Q: What chemical problem does this site pose for an antibody?

A: The target, a PiggyBac transposable element-derived protein domain-containing protein from oysters (Ostreidae), possibly a single domain of it, offers strands and loops where aromatic and aliphatic side chains lie close to charged ones. A binder has to cover the greasy parts without stranding the polar groups beside them.

Q: The target sequence is: MDKLESLANTIGGTSGAGQLDRGNGKIVNWSFKGQLMGFEWKYIGICVDQATGETATAVKQSRAGSIEHSMRDLFQRLAARNAL

The starting antibody Fv, with heavy and light chains each numbered sequentially, is: VH: EVQLVESGAEVKKPGASVKVSCKASGYTFTSYNLHWVRQAPGQRLEWMGWIDPDDGDTKYSQKFQDRVTITRDTSASTAYMELSSLRSEDTAIYYCARIGLVEEEDGGYTVKKLKDYWGQGTLVTVSS VL: QSALTQPASVSGSPGQSITISCTGTSSDFGDYVSISWFQQHPGKAPKLMLYDVSKRLSGVSSRFSGSKSGNTASLTISGLQAEDEADYYCSSFNEDNILVFGGGTKLTVL

Modelled complex:
Amino acid sequence: MDKLESLANTIGGTSGAGQLDRGNGKIVNWSFKGQLMGFEWKYIGICVDQATGETATAVKQSRAGSIEHSMRDLFQRLAARNAL
Amino acid sequence: EVQLVESGAEVKKPGASVKVSCKASGYTFTSYNLHWVRQAPGQRLEWMGWIDPDDGDTKYSQKFQDRVTITRDTSASTAYMELSSLRSEDTAIYYCARIGLVEEEDGGYTVKKLKDYWGQGTLVTVSS
Amino acid sequence: QSALTQPASVSGSPGQSITISCTGTSSDFGDYVSISWFQQHPGKAPKLMLYDVSKRLSGVSSRFSGSKSGNTASLTISGLQAEDEADYYCSSFNEDNILVFGGGTKLTVL
């Protein structure tokens, strides 16, 4: 999670995508897209586990937060299925 | 009815800290950010930061980031702003505010309209 | 971050139109920056009037309009009324959700 936060904090702009090796070559694809919602920017983060197809999303007020929360939810789903 | 009720006025000495509370009612507390804005007597508005009450995430103004901490207690539907190392120029009214899109019915449709709600303001006086 | 620049005061007569300017740097007015306007009567909390340059909140009179050109945003109040006498603040927020207020403008209705 700390490594993910560091990577997410270096990305700018209103959209972006990348990958995370969650260990042993297992890849998670992450992305975010910003949307102006009244008096704030909202960032829709999406994480997809390549091996399992598991997907999680989160909407936060920061790029890093949207990725961190979606990734956390993804890992919870993977753990629940013994697919970590 | 949405309400934001702040804690009472405070008198502090230089070097002390103050913690202002903002109790929310009439809506789901975790669904909207809360902003903290201050105003010294006769002076302009200054944004201090916001908190997302759902996860406690914050953003601070660069001016205040070394001295301000914004927190919340979701079980009490209450946000807090703590300002440390107080100086006389920190004498101000401190507001909390909720600014966000709200769903409303309009002629059989659901639409989103921006609404702002403000606390009554908390006077913090810093004097020797 | 520096404050946005506003004139300290403007005045007008009932029925006239006035414009309040709000000037920032290019970073204050970047492609993804949103501009808002707040009204504040003495002794009261601020009230949001416009957001995203020109969009009015519900219940805000169409006499209030907003625009932007380059690094300057403008609030125009037409058909001035006595209750328009107040302080007006522009604000900007960017794609990082950082807010900056202008210095404020006192509007006097003569």

How do the two meet?

A: The light chain and heavy CDR-H3 cover the target from Leu36 to Trp41, while heavy CDR-H2 faces target Lys60, Gln61 and His69. All structures and binding effects here are computed estimates that only experiments could confirm. Each candidate is compared with the reference, the best design so far.

Q: Is predicted binding better after editing heavy Asp54 to Asn and light Tyr32 to Ile, or not?

A: Not better; about unchanged. In CDR-L1, Ile32 keeps the tyrosine's contacts with target Thr14 and Trp41, including a backbone hydrogen bond to Trp41, so the ring seems dispensable. In CDR-H2, Asp54 only grazes target Lys60, and Asn54 has no lasting contact. Neither edit is kept.

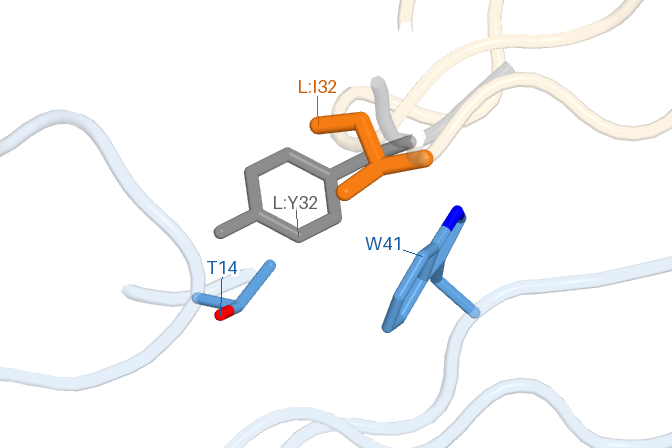
Light Tyr32 to Ile beside target Thr14 and Trp41, with the old side chain gray, the new one orange and target residues blue. Only one of the repeated predictions is pictured each time, with dashes for its possible hydrogen bonds; the discussion ignores those that don't recur across predictions.

Q: Editing heavy Ile99 to Asp and light Phe93 to Lys would impair recognition of the target. True?

A: True, recognition is predicted to suffer badly. Heavy Ile99 in CDR-H3 rests against target Phe39, and light Phe93 in CDR-L3 spans target Leu36, Phe39, Glu40 and Trp41. The candidate cannot be placed reliably, so its new contacts are unknown. Burying charges against a hydrophobic patch is a plausible cause, though neither edit can be singled out. Both are dropped.

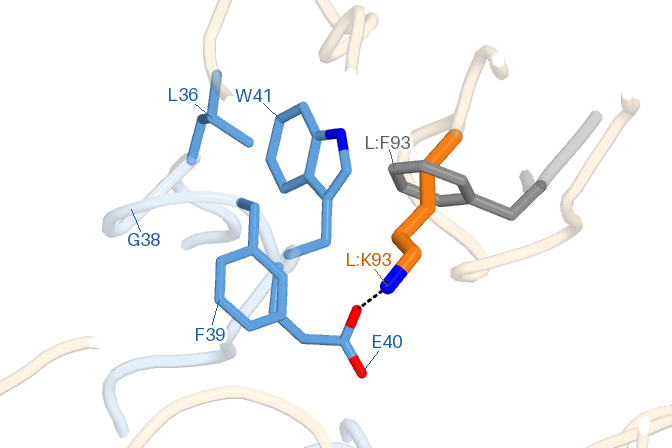
Light Phe93 to Lys, with target Leu36, Phe39, Glu40 and Trp41.

Q: Are heavy Asp57 to Met and light Phe93 to Arg expected to increase affinity?

A: No; a decrease is expected. Arg93 stays against target Phe39 and Glu40 and hydrogen-bonds to the Phe39 backbone, but loses Leu36 and Trp41. In CDR-H2, Met57 trades the aspartate's faint contact with target Ser62 for one with Gly65. A long cation may again suit the greasy patch poorly, although the methionine could contribute. The starting design remains the reference.

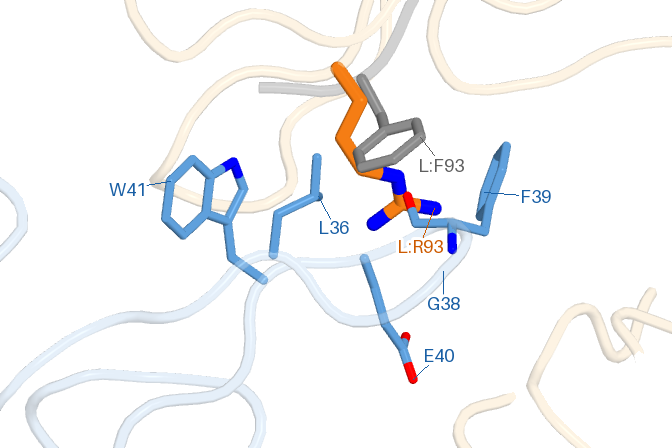
Light Phe93 to Arg, with target Leu36, Phe39, Glu40 and Trp41.

Q: How would you classify the effect of light Phe93 to Val with light Leu99 to Phe: enhancing, neutral or detrimental?

A: Enhancing, in the prediction. Val93 only brushes target Leu36, Phe39 and Trp41, giving up most of the old ring's contact. Nearby in CDR-L3, Phe99 reaches target Glu40 as well as the Phe39 that leucine touches, and light Asn94 gains a backbone hydrogen bond to target Trp41. Moving the bulk along the loop may let it settle better against the strand. The pair enters the reference.

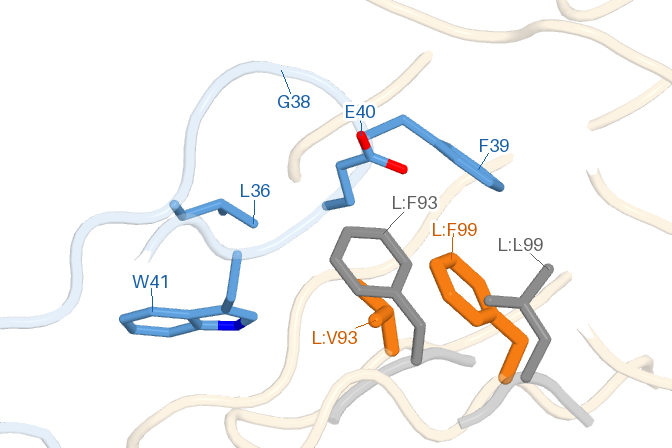
Light Phe93 to Val and Leu99 to Phe, with target Leu36, Phe39, Glu40 and Trp41.

Q: Does the light Glu95 to Arg candidate outperform the reference?

A: Yes, it is predicted to bind better. Both side chains lie against target Thr14 and Trp41 from CDR-L3, and both residues make a backbone hydrogen bond to Tyr43. Arg95 adds one to Trp41. Light Val33 now meets Trp41, while light Tyr32 leaves Thr14 and Trp41, and light Leu48 leaves Phe39. A larger side chain without a negative charge may be a better cover for the tryptophan. Arg95 is carried forward.

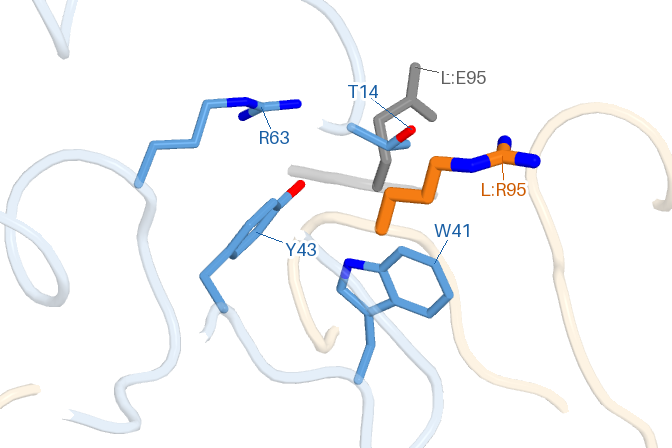
Light Glu95 to Arg, with target Thr14, Trp41, Tyr43 and Arg63.

Q: What's the binding outcome of heavy Asp52 to Glu?

A: A predicted reduction. Asp52 in CDR-H2 forms a salt bridge with target Lys60 and touches Gln61. Glu52 keeps both, lies closer along Lys60 and adds a hydrogen bond to the Gln61 backbone. The contacts don't explain the loss, and the reference keeps Asp52.

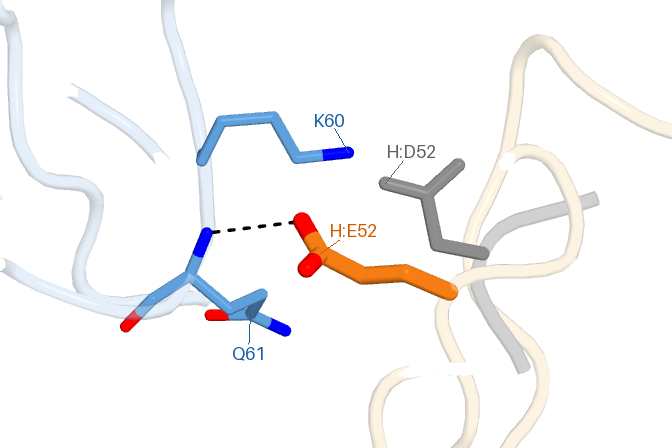
Heavy Asp52 to Glu, with target Lys60 and Gln61.

Q: Is binding better after heavy Asn33 to Thr together with heavy Asp52 to Glu, or not?

A: Not better; it is modelled as about the same. Glu52 makes the same contacts as it does alone. In CDR-H1, Thr33 gives up the asparagine's hydrogen bond and contact with target Glu40 and leans against Gln61. Since Glu52 alone is unfavorable, the threonine appears to offset it, perhaps by accommodating the longer acid. The reference stays as it is.

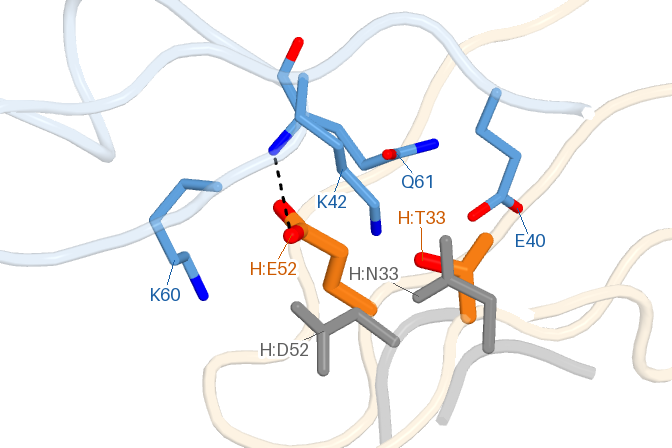
Heavy Asn33 to Thr and Asp52 to Glu, with target Glu40, Lys42, Lys60 and Gln61.

Q: Returning light Phe99 to Leu would impair recognition. True?

A: True, weaker recognition is predicted. Leucine still touches target Phe39 but falls short of Glu40, and new contacts from heavy His35 to both residues do not make up for it. This isolates part of the earlier pair: with light Val93 present, the ring at 99 helps, probably by covering more of the surface. Phe99 stays.

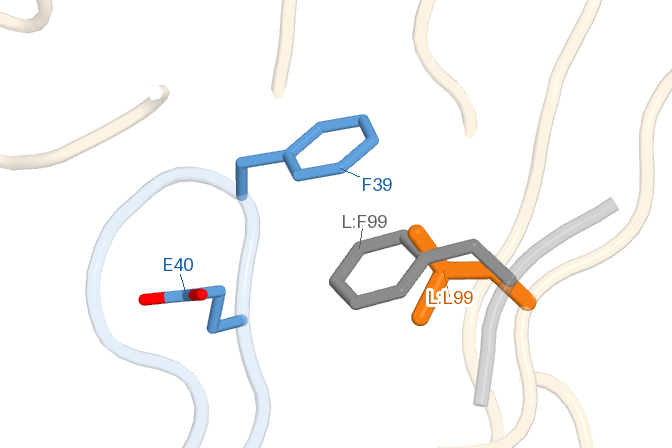
Light Phe99 to Leu, with target Phe39 and Glu40.

Q: Are heavy Trp50 to Asn and light Asn97 to Ser expected to increase affinity?

A: Yes, an increase is expected. In CDR-H2, Trp50 simply rests against target Gln61, whereas Asn50 hydrogen-bonds to it. In CDR-L3, Ser97 loses the asparagine's packing against target Trp41 but keeps the bond to its backbone and adds one to the Gln61 backbone.

The heavy chain adjusts too. Asp57 and Lys59 engage target Gln61 and His35 meets Glu40, while Asn33 loses its bond to Glu40, Asp52 its contact with Gln61, and Asp55 its salt bridge with Lys60. Small polar residues seem to satisfy the glutamine better, though the credit cannot be divided. Both edits join the reference.

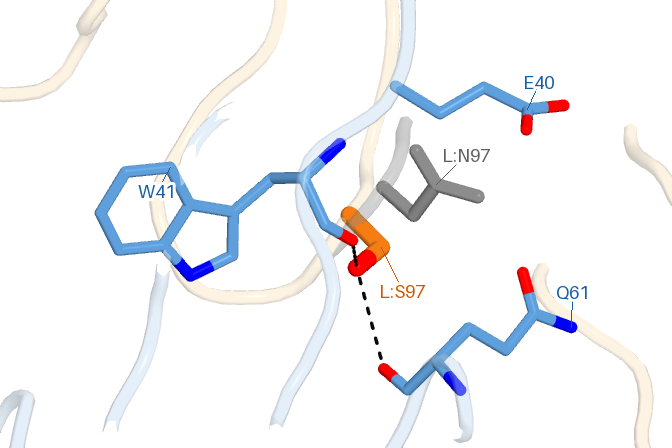
Light Asn97 to Ser, with target Glu40, Trp41 and Gln61.

Q: Is heavy Asn33 to Tyr with heavy His35 to Lys enhancing, neutral or detrimental?

A: Strongly detrimental, as computed. Both sit in CDR-H1. Asn33, by now hydrogen-bonded to target Gln61, becomes a ring that touches Glu40, Lys42 and Gln61 and bonds to the Gln61 backbone. Lys35 turns the histidine's hydrogen bond with target Glu40 into a salt bridge and reaches Phe39.

Heavy Asn50 loses its bond to Gln61 and heavy Asp54 loses a salt bridge with Lys60, though heavy Asp57 and Asp55 pick up similar interactions. The contacts alone don't explain so large a drop; crowding, or a charge buried beside Phe39, might. Neither edit is kept.

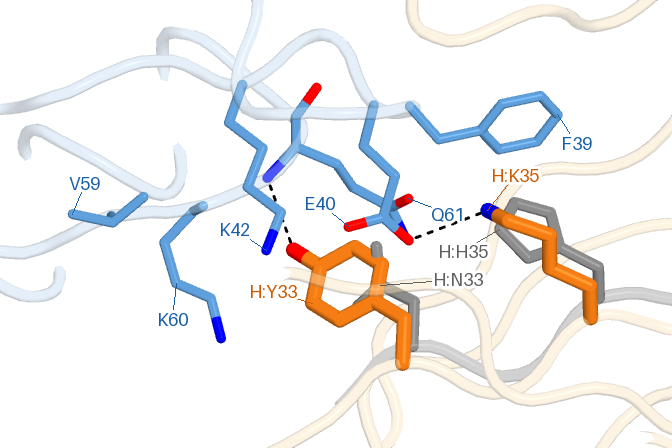
Heavy Asn33 to Tyr and His35 to Lys, with target Phe39, Glu40, Lys42, Lys60 and Gln61.

Q: Does the candidate with light Ser34 to Gly and light Val93 to Asn outperform the reference?

A: No, they are predicted to perform alike. Gly34 in CDR-L1 loses most of the serine's contact with target Leu36. Asn93 exchanges the valine's contact with target Trp41 for hydrogen bonds to the backbone of Phe39 and Trp41. Position 93 apparently tolerates a small, neutral polar group that finds partners. The reference is unchanged.

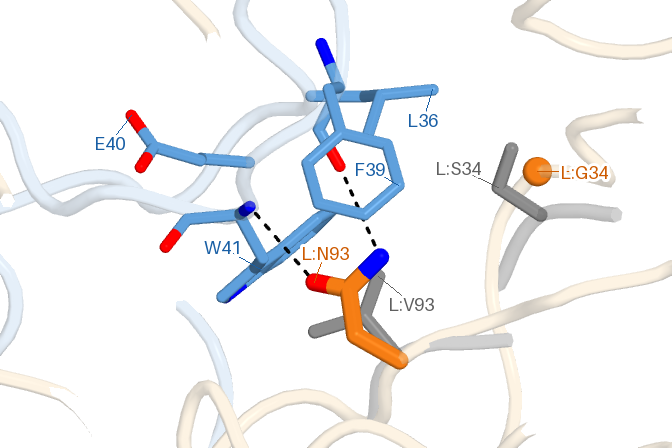
Light Val93 to Asn and Ser34 to Gly, with target Leu36, Phe39, Glu40 and Trp41.

Q: What's the binding outcome of light Arg95 to Phe with light Phe99 to Leu?

A: No meaningful predicted shift. Phe95 keeps the contacts with target Thr14 and Trp41 and the backbone bond to Tyr43, but not the bond to Trp41. Leu99 again loses target Glu40, and light Val33 gains Leu36. Because Leu99 is unfavorable in an earlier background, Phe95 may be compensating, which suggests that 95 needs no positive charge. Neither edit is adopted.

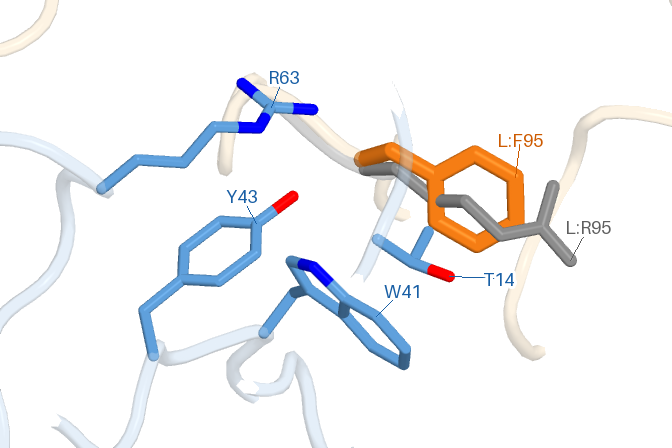
Light Arg95 to Phe, with target Thr14, Trp41, Tyr43 and Arg63.

Q: Is binding better after heavy Asn33 to Leu, or not?

A: Not better; the prediction is much the same. Leucine gives up the hydrogen bond to target Gln61 and nestles against Glu40, Lys42 and Gln61, apparently an even trade. Tyrosine touches those same residues, so that candidate's loss more likely comes from the ring's extra bulk or from heavy Lys35. Asn33 stays.

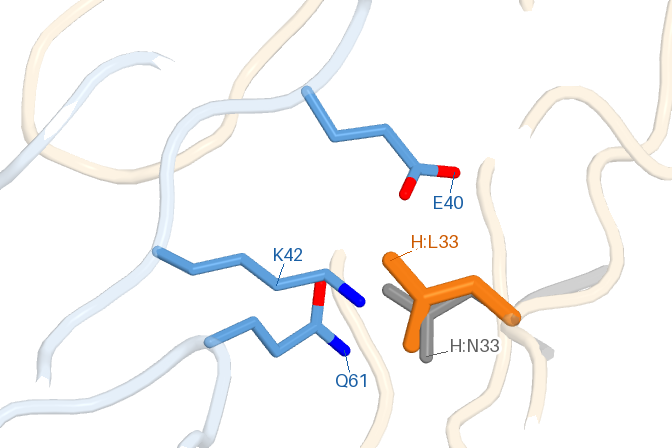
Heavy Asn33 to Leu, with target Glu40, Lys42 and Gln61.

Q: Editing light Asp52 to Glu and light Arg95 to Tyr would impair recognition. True?

A: Not true; predicted recognition holds steady. In CDR-L2, Glu52 keeps the contact with target Leu36 and extends to Gly38, bonding to its backbone. Tyr95 behaves like phenylalanine, covering target Thr14 and Trp41 and keeping the backbone bond to Tyr43 but not to Trp41. Heavy His35 also gains target Phe39. This again suggests that a ring can stand in at 95, but the reference stands.

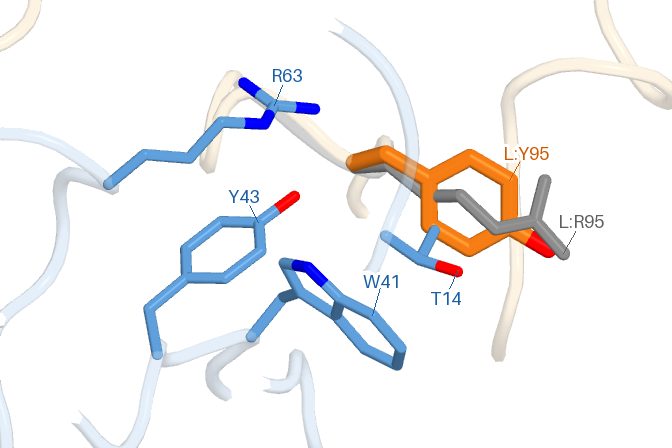
Light Arg95 to Tyr, with target Thr14, Trp41, Tyr43 and Arg63.

Q: Is light Asp96 to Trp expected to increase affinity?

A: No; little change is expected. Asp96 in CDR-L3 forms a salt bridge with target Arg63, which tryptophan hardly reaches. The bridge evidently adds little, perhaps because water competes for both charges. The edit is not kept.

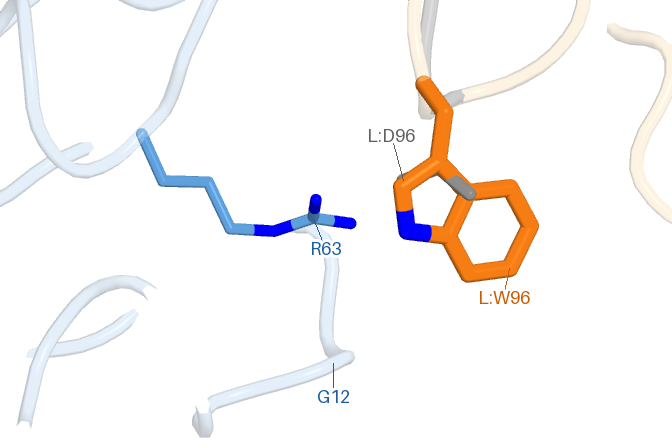
Light Asp96 to Trp, with target Gly12 and Arg63.

Q: Which design is best overall?

A: The one with heavy Trp50 to Asn and light Phe93 to Val, Glu95 to Arg, Asn97 to Ser and Leu99 to Phe. It is predicted to bind far better than the start, with a confidently modelled interface.

Its sequence is: VH: EVQLVESGAEVKKPGASVKVSCKASGYTFTSYNLHWVRQAPGQRLEWMGNIDPDDGDTKYSQKFQDRVTITRDTSASTAYMELSSLRSEDTAIYYCARIGLVEEEDGGYTVKKLKDYWGQGTLVTVSS VL: QSALTQPASVSGSPGQSITISCTGTSSDFGDYVSISWFQQHPGKAPKLMLYDVSKRLSGVSSRFSGSKSGNTASLTISGLQAEDEADYYCSSVNRDSIFVFGGGTKLTVL

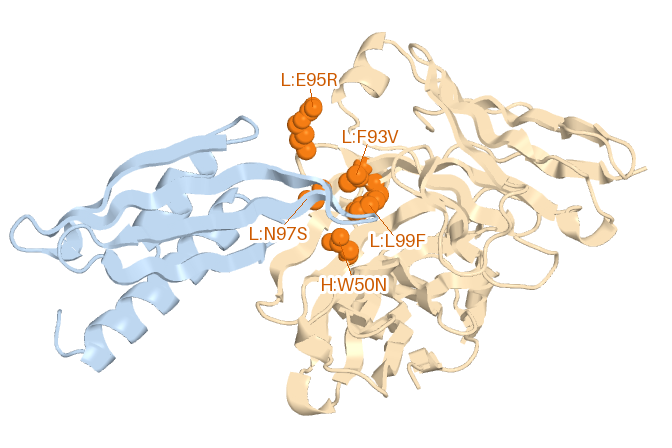
The final complex, with the target pale blue, the binder pale orange and side chains that differ from the start as orange spheres.

Q: What does this target want from a binder?

A: The predictions favor hydrophobic cover for target Met37, Gly38 and Phe39, supplied by heavy Ile99, Leu101 and Leu114, with an aromatic ring at light 99 and a small neutral residue at light 93. Over target Thr14 and Trp41, they favor a large side chain at light 95, arginine or apparently a ring, with backbone bonding to the strand.

Around target Gln61, they favor small hydrogen-bonding residues, heavy Asn50 and light Ser97 as a pair. Heavy His35 partners target Glu40, and heavy Asp52 and Asp54 partner Lys60. Heavy 33 and light 96 allow some freedom.

They disfavor glutamate at heavy 52 on its own, heavy Tyr33 combined with Lys35, and candidates that bring new charges against target Phe39, even when those add hydrogen bonds or a salt bridge.